# Fitting an antibody to a crossover junction endodeoxyribonuclease

A tyrosine projects from a helix of the target, a crossover junction endodeoxyribonuclease, among small alanines and long, positively charged side chains. The binder facing it is an antibody Fv. All structures and outcomes described here come from computation, and none has been measured in a laboratory.

Target sequence: MKRTLCFSGLPWPGVQLSQNGRSHWAKKAALTKNARKAAAYLCRSALDGPLPVLKAGTKLNVRLIVLPPDNRRRDESNMIERCKAYYDGIADALELDDCLFHHREQIWLEPKKPGNICIEIDWEEEE

Starting design: VH: EVQLVQSGAEVKKPGESLKISCKGSGYDFTFSFIGWVRQMPGKGLEWMGIINPSTSDIRYSPSFQGQVTISADKSITTAYLQWSSLKASDTAMYYCARLDLFTPDDQPLLWGQGTLVTVSS VL: DIVMTQTPLSSPVTLGQPASISCRSSQSLDFRFNKWSFSWLQQRPGQPPRLLIYEVSNRASGVPDRFSGSGAGTDFTLKISRVEAEDVGVYYCMQPDYRPWTFGGGTKVEIK

The predicted pose of the binder on its target:
């Protein structure tokens, strides 16, 4: 049986790293931790009913739906890397330690400040 | 300065409607969640529900599903808790609380001052 | 749902002496996001709740260093090293799981 979750409200990943050249390592770690926690919270909020029991090695298919803040050129592999904390949050929300993310082709929308990320996830589970 | 300011105390009769408010200031309202909490007289804290103002996504506690309506108007940075028909058992203090998971500061959960709702015949 | 059980229900303490409050969860909070969200609240008489400790052990803004939190798994502790008159009130443990937020039943700290 295929399950699908979709959630939005994730801030543009650059917000976490927007501090100019004077990154305080503790503050960067806190920003990354907060992004991961927020993604976990949003993912669990989108999940109706009980938390699914997923086997180790379950493959999660992920599609990024990107609302960029401006028209600056960006590529898909860079966006995947910038959203790493969000994937970690999804794994947290589904209580998976070792999951495989398969990245589907991204959808890029018309720019709108301040930017936003929506994530669509699907997987196969037994009834 | 980050603040949550709730609307004033209410005295109502059973069957009346009521909408109370929680206005946030000093932070980005769209990157925080607003939860509502009930405290019955002499009792502990009970979670009622939570709203993500940026998406308008709402989650209710099962005990409160269908009993209240949670909403937000981000243009005026305000969340609402609403009853269509009050009962005497709704007499309580109601708090809003802001949960901020995005900003790395030392106040991730901030509470409003509370709104006392008294429902009596 | 996660059930949070606090002990004691009441903690009368002599001024300047330590107080210790326990919170036990019905499920381990060693999972990644639940542990990160475990919090302690203070509610002084006639006042709203106030965040004391977040993420098990981090003091919130304006919280004196006589307050400390610790714990792992199902067992969490709030300690007040030297109780002052302003510490009178009810203390709650909380975990803000979006399914749902849950609170302990409260512990009343009072001066004897």
């Amino acid at each position: 049986m295929k399950r699908t979750l979709c959630f939005s409200g994730l801030p543009w990943p650059g917000v976490q790293l927007s501090q100019n050249g004077r990154s305080h390592w503790a503050k960067k770690a806190a920003l990354t931790k907060n992004a991961r926690k927020a993604a976990a919270y949003l993912c669990r909020s989108a999940l109706d009913g009980p938390l699914p029991v997923l086997k180790a090695g379950t493959k999660l298919n992920v599609r990024l739906i990107v609302l960029p803040p401006d028209n600056r050129r960006r590529d898909e592999s860079n966006m995947i890397e910038r959203c790493k904390a969000y994937y970690d949050g999804i794994a947290d929300a589904l209580e998976l330690d070792d999951c495989l993310f398969h990245h589907r082709e991204q959808i890029w929308l018309e720019p709108k400040k301040p930017g936003n990320i929506c994530i669509e996830i699907d997987w196969e589970e037994e009834e | 300065e980050v603040q949550l300011v709730q609307s004033g105390a209410e005295v109502k009769k059973p069957g009346e409607s009521l909408k109370i408010s929680c206005k946030g200031s000093g932070y980005d309202f769209t990157f925080s969640f607003i939860g509502w909490v009930r405290q019955m007289p002499g009792k502990g804290l009970e979670w009622m529900g939570i709203i993500n103002p940026s998406t308008s996504d709402i989650r209710y506690s099962p005990s409160f599903q269908g009993q209240v309506t949670i909403s937000a108007d981000k243009s005026i940075t305000t969340a609402y808790l609403q009853w269509s028909s009050l009962k005497a058992s709704d007499t309580a203090m109601y708090y809003c609380a802001r949960l901020d998971l995005f900003t790395p500061d030392d106040q991730p959960l901030l509470w409003g001052q509370g709104t006392l709702v008294t429902v009596s015949s | 749902d996660i059930v949070m059980t606090q002990t004691p229900l009441s903690s009368p303490v002599t001024l300047g002496q330590p107080a210790s409050i326990s919170c036990r969860s019905s499920q381990s909070l060693d999972f990644r996001f639940n542990k990160w969200s475990f919090s302690w609240l203070q509610q002084r008489p006639g006042q709203p709740p106030r965040l004391l400790i977040y993420e098990v052990s981090n003091r919130a803004s304006g919280v004196p260093d006589r307050f400390s939190g610790s714990g792992a798994g199902t067992d969490f502790t709030l300690k007040i090293s030297r109780v002052e008159a302003e510490d009178v009130g009810v203390y709650y443990c909380m975990q803000p799981d979006y399914r749902p937020w849950t609170f302990g039943g409260g512990t009343k700290v009072e001066i004897k």

Antibody residues carry the prefix HC (heavy chain) or LC (light chain), while unprefixed residues, such as that tyrosine, Y41, belong to the target. Numbering runs sequentially along each chain and follows no antibody scheme. Each candidate is built on the baseline, the best design so far, and compared with it. Because mutations arrive together, the reasons offered are inferences.

## 1. HC D57V and LC F31G

HC D57 in CDR-H2 has no lasting contact with the target, and LC F31 in CDR-L1 grazes E95. What happens when they become valine and glycine?

Prediction: The candidate is about level with the start, which remains the baseline. HC V57 brushes S45, LC G31 makes no steady contact, and HC F102 gains contacts with N34 and A35. Neither original side chain appears to contribute much.

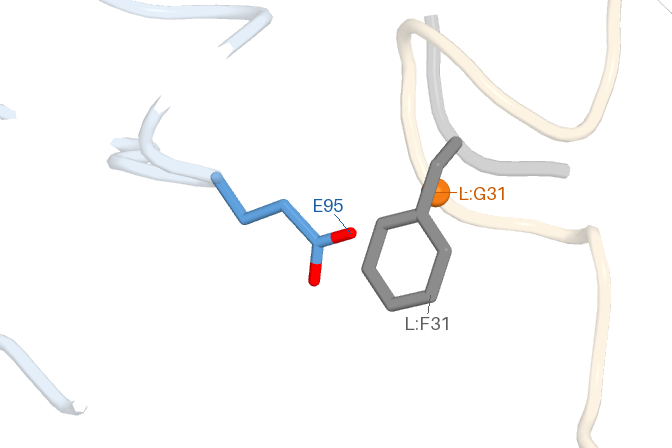
LC F31G is shown beside E95, with the old side chain gray, the new one orange and the target blue. Throughout, dashed lines are the polar contacts of just the one model drawn; the text counts only contacts that most of the models share.

## 2. HC L101W, LC E55Y and LC W101N

HC L101 in CDR-H3 rests against K37, A38 and Y41. LC E55 in CDR-L2 forms salt bridges with K33 and K37, and LC W101 in CDR-L3 hydrogen-bonds to Y41. How do tryptophan, tyrosine and asparagine compare?

Prediction: Predicted affinity is far lower, and no reliable binding pose emerges. Crowding by the new tryptophan, lost charge pairing and a lost bond to Y41 are all plausible causes.

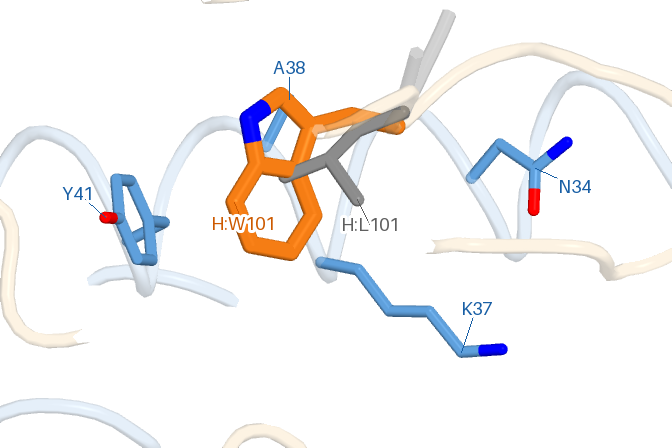
HC L101W is shown with N34, K37, A38 and Y41.

## 3. HC P104V and LC W101Y

HC P104 in CDR-H3 lies against A30 and L31, while LC W101 bonds to Y41. What follows from substituting valine and tyrosine?

Prediction: This pair comes out far behind, with no dependable placement on the target. Proline may hold the loop in shape, and tyrosine may not reproduce tryptophan's bonding geometry.

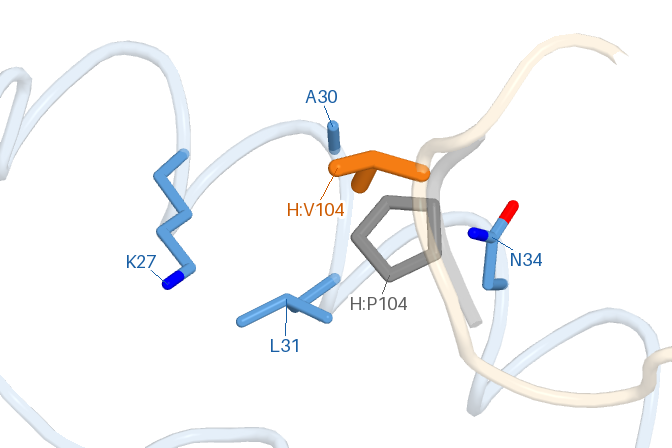
HC P104V is shown with K27, A30, L31 and N34.

## 4. HC F31Y and HC R59Q

HC F31 in CDR-H1 leans on P11. HC R59 in CDR-H2 touches S45 and hydrogen-bonds to its backbone. What do tyrosine and glutamine do here?

Prediction: The result is essentially unchanged, and the baseline stays. HC Y31 keeps P11 and reaches P114, while HC Q59 only skims S45. The light chain adds contacts with R36, A40 and Y41, so gains and losses may cancel.

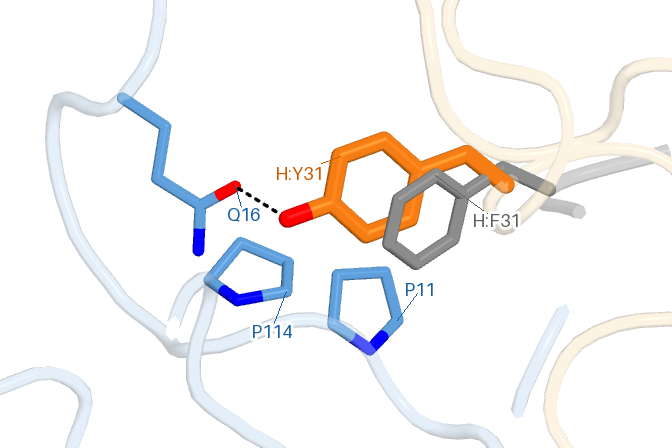
HC F31Y is shown with P11, Q16 and P114.

## 5. HC R59K and HC F102H

HC R59 bonds to the S45 backbone, and HC F102 in CDR-H3 covers P11 and A38. How does the design fare with lysine and histidine?

Prediction: The change is computed to be unfavorable, and the pose is too uncertain to read contacts from. A polar histidine may suit the nonpolar P11 and A38 poorly, though the lysine could also be responsible.

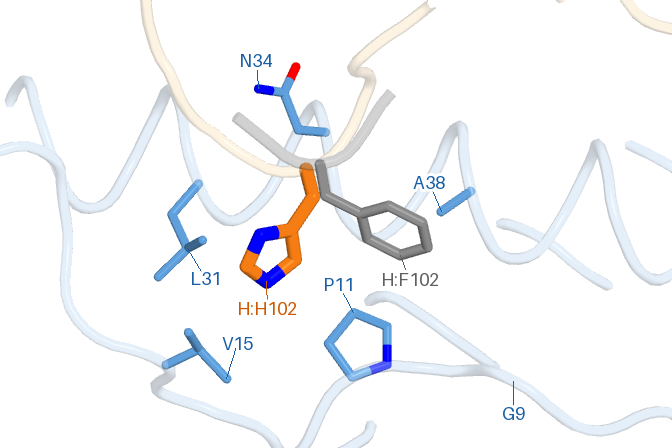
HC F102H is shown with nearby residues including P11, N34 and A38.

## 6. HC F31Y, HC N52Y and LC F31S

HC F31 sits on P11, HC N52 in CDR-H2 just reaches L42, and LC F31 grazes E95. What comes of two tyrosines and a serine?

Prediction: The candidate comes out ahead and becomes the baseline. HC Y52 lies against G9 and L42 and hydrogen-bonds to the G9 backbone, LC S31 bonds to E95, and HC Y31 retains P11. Glycine leaves its backbone accessible to a large ring, and a serine hydroxyl suits a carboxylate. These new contacts seem likelier explanations than HC F31Y, which also appears in the neutral candidate 4.

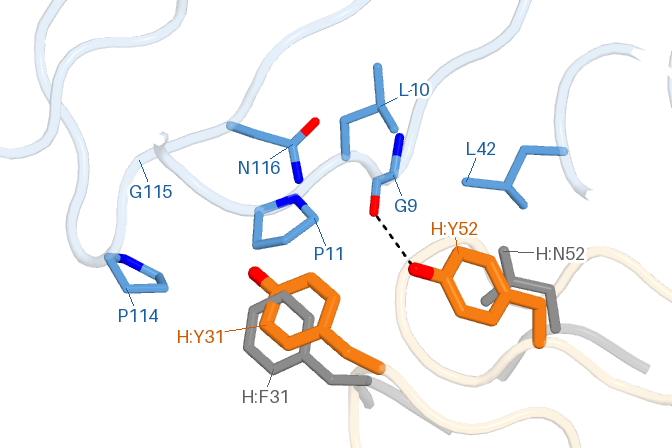
HC F31Y and HC N52Y are shown with residues including G9, P11, L42 and P114.

## 7. HC L101R and LC R99G

HC L101 now contacts A38 and Y41, and LC R99 in CDR-L3 lightly touches S45. What if they become arginine and glycine?

Prediction: The design is inferior by the score. HC R101 runs along K37, A38 and Y41 and hydrogen-bonds to Y41, while LC G99 loses touch. The contacts alone do not explain the decline. Positive charge beside K37, or a looser light-chain loop, may be the cost.

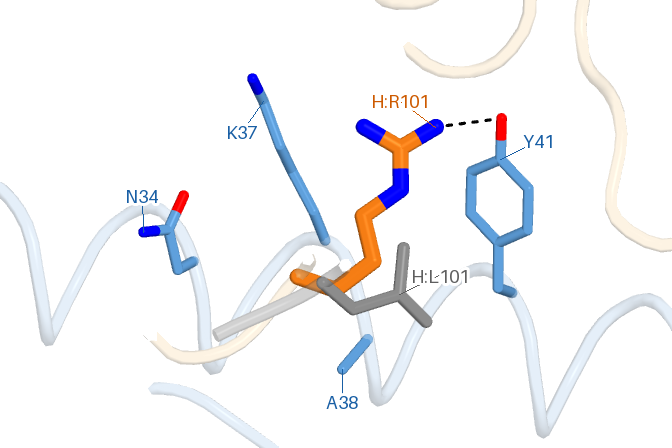
HC L101R is shown with N34, K37, A38 and Y41.

## 8. HC F102G and LC S37F

HC F102 covers P11, A35 and A38, and its backbone bonds to N34. LC S37 in CDR-L1 has no steady partner. What results from removing one ring and adding another?

Prediction: Predicted affinity is higher, and both mutations enter the baseline. LC F37 settles against K37 and Y41, whereas HC G102 merely brushes L31 and N34. LC W36 gains R36 and D92, and LC D97 pairs with R44, although LC R32 loses its salt bridge to the target's D97. The new packing on the helix probably outweighs what the glycine gives up.

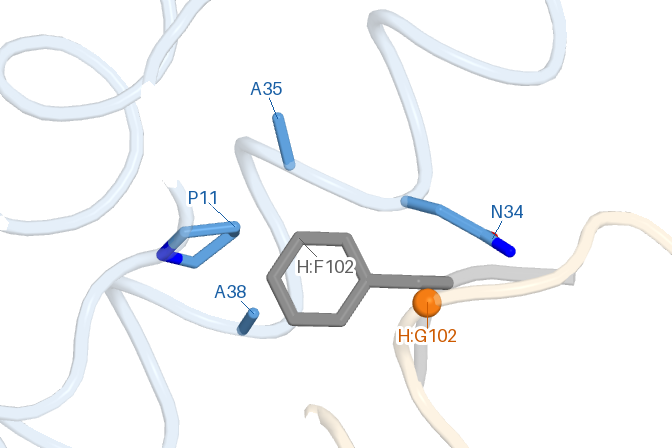
HC F102G is shown with P11, N34, A35 and A38.

## 9. HC R59S and HC L101H

HC R59 bonds to the S45 backbone, and HC L101 rests on A38 and Y41. How do serine and histidine perform?

Prediction: They fall far behind the baseline. HC S59 lets go of S45, and HC H101 contacts K37 in place of A38 and Y41. New polar contacts elsewhere apparently cannot make up for the lost bond and nonpolar packing.

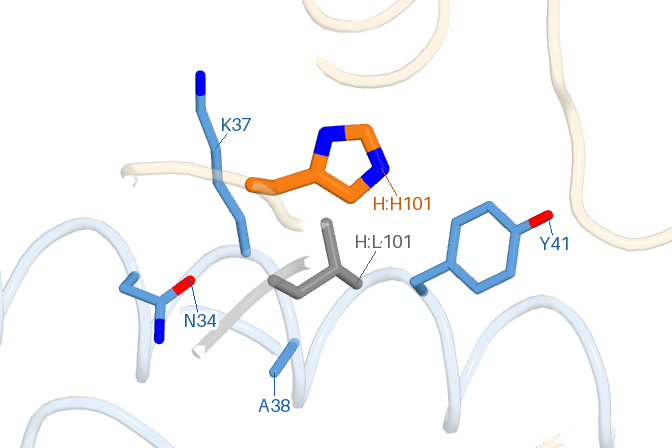
HC L101H is shown with N34, K37, A38 and Y41.

## 10. HC G102Q and LC F33E

HC G102 skims L31 and N34, while LC F33 in CDR-L1 lies across A40, Y41 and R44. What is the effect of glutamine and glutamate?

Prediction: Predicted affinity is lower. HC Q102 reaches P11, but LC E33 only grazes A40, D92 and A93, and the salt bridge from LC D97 to R44 disappears. Trading a well-seated ring for a negative charge near D92 is the likely problem.

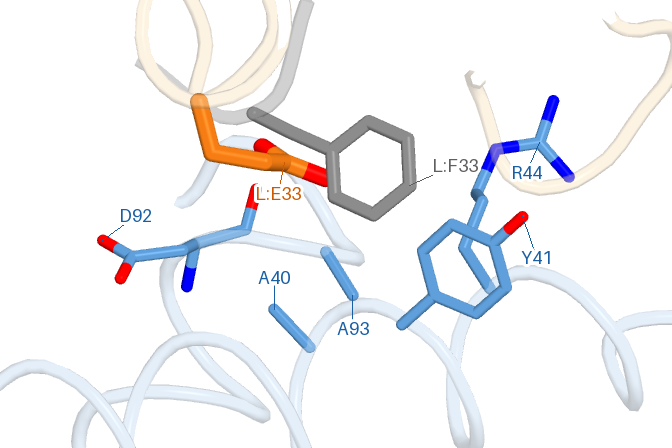
LC F33E is shown with A40, Y41, R44, D92 and A93.

## 11. HC T103D and LC F37Y

The backbone of HC T103 in CDR-H3 hydrogen-bonds to N34, and LC F37 presses on K37 and Y41. Where do aspartate and tyrosine leave the design?

Prediction: It comes out behind. LC Y37 keeps Y41 and bonds to the K37 backbone, but HC D103 loses the N34 bond and HC P104 slips off L31. A disturbed CDR-H3 may be responsible, although burying the new hydroxyl could also carry a cost.

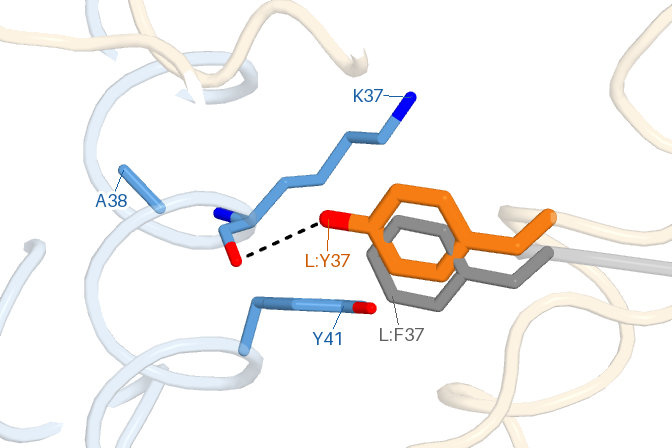
LC F37Y is shown with K37, A38 and Y41.

## 12. HC G102F and LC D97M

HC G102 has only glancing contact with L31 and N34, and LC D97 in CDR-L3 forms a salt bridge with R44. What happens with phenylalanine and methionine?

Prediction: This candidate is superior by the score and becomes the baseline. HC F102 again covers P11 and A38, now with LC F37 also present, and HC S54 bonds to the G9 backbone. LC M97 hardly reaches Y41. The restored ring probably drives the gain, and the salt bridge appears dispensable in this setting.

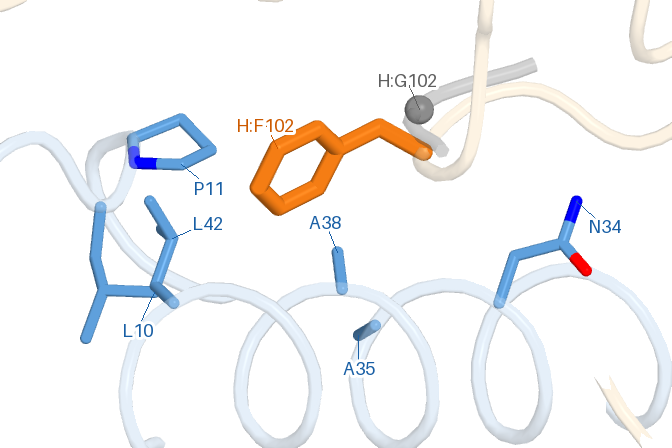
HC G102F is shown with residues including P11, N34, A35 and A38.

## 13. HC L101I, LC E55D and LC M97I

HC L101 contacts K37, A38 and Y41, LC E55 pairs with K33 and K37, and LC M97 brushes Y41. What if each becomes a chemically similar residue?

Prediction: The set is computed to be strongly unfavorable. HC I101 loses K37, LC D55 loses K33, and LC I97 has no steady contact. LC Y98 also comes away from Y41 and S45. Aspartate's shorter reach and isoleucine's branching near the backbone may spoil a close fit.

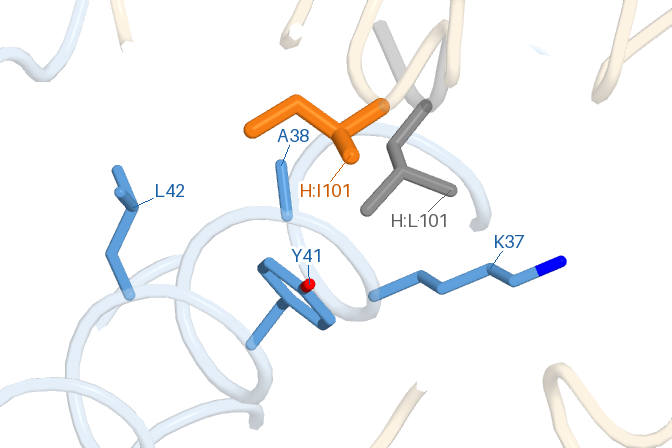
HC L101I is shown with K37, A38, Y41 and L42.

## 14. HC F33R and LC Y98L

HC F33 in CDR-H1 lies against Y41 and L42. LC Y98 in CDR-L3 contacts Y41 and S45, and its backbone bonds to Y41. How do arginine and leucine compare?

Prediction: Predicted affinity is much lower. HC R33 scarcely meets Y41 and L42, LC L98 only grazes R44, and HC S54 loses its bond to G9. Removing both rings probably opens up the enclosure around Y41.

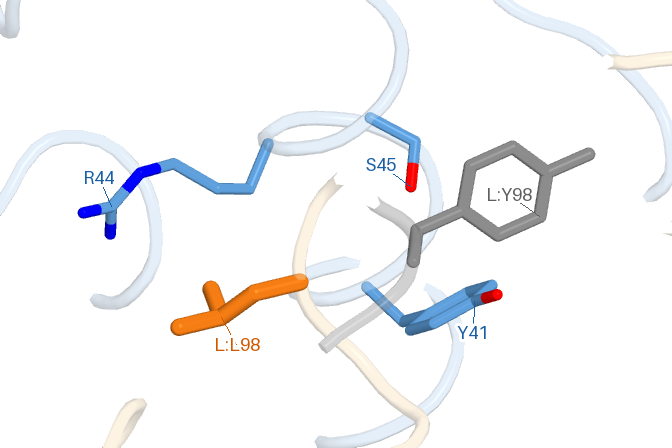
LC Y98L is shown with Y41, R44 and S45.

## 15. HC F102Y, LC P96S and LC W101V

HC F102 covers P11 and A38. In CDR-L3, LC W101 and the backbone of LC P96 hydrogen-bond to Y41. What do tyrosine, serine and valine bring?

Prediction: The candidate is far inferior by the score. HC Y102 keeps its packing and adds a backbone bond to N34, but LC S96, LC V101 and the unchanged LC Y98 all lack the former bonds to Y41. The damage therefore seems to lie mainly in the light chain.

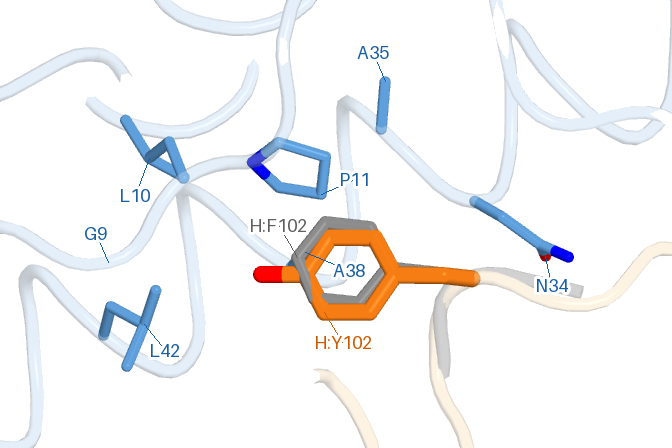
HC F102Y is shown with residues including P11, N34 and A38.

## The best design

Candidate 12 is the best overall, far ahead of the start in the prediction and with a confidently modelled interface. It carries HC F31Y, HC N52Y, LC F31S, LC S37F and LC D97M.

Final sequence: VH: EVQLVQSGAEVKKPGESLKISCKGSGYDFTYSFIGWVRQMPGKGLEWMGIIYPSTSDIRYSPSFQGQVTISADKSITTAYLQWSSLKASDTAMYYCARLDLFTPDDQPLLWGQGTLVTVSS VL: DIVMTQTPLSSPVTLGQPASISCRSSQSLDSRFNKWFFSWLQQRPGQPPRLLIYEVSNRASGVPDRFSGSGAGTDFTLKISRVEAEDVGVYYCMQPMYRPWTFGGGTKVEIK

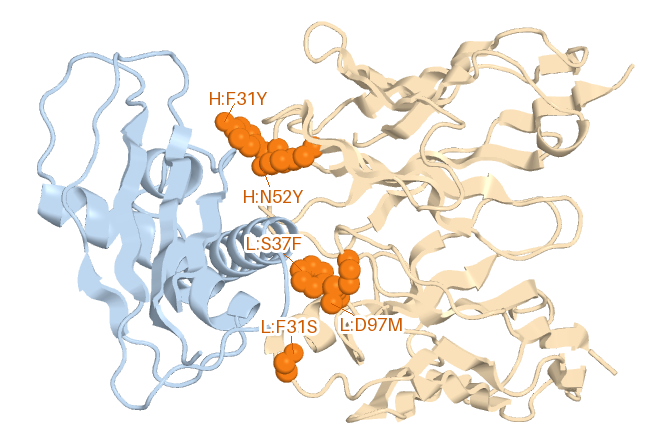
The whole final complex is shown with the target pale blue, the binder pale orange and side chains that differ from the start as orange spheres.

## What this target wants

No mutation is tested alone, so preferences at single positions remain inferences. Above all, the predictions favor enclosing Y41 with aromatic and nonpolar residues: HC F33, HC L99, HC L101, LC F33, LC F37 and LC Y98. Hydrogen bonds from LC W101 and the CDR-L3 backbone complete the fit. Every candidate that replaces HC L101 or LC W101 falls behind.

Around this core, they favor rings at HC 31, HC 52 and HC 102 for the surface formed by G9, P11, A38 and L42, with HC T103 and HC P104 holding CDR-H3 against the helix. They also favor a glutamate at LC 55 that reaches K33 and K37, and a small hydrogen-bond donor at LC 31 facing E95.

The predictions argue against putting charges in the nonpolar core, shortening the acid that meets the lysines, and assuming that a similar side chain will fit as well. An added hydrogen bond is no assurance of higher predicted affinity when it comes with disturbed packing nearby.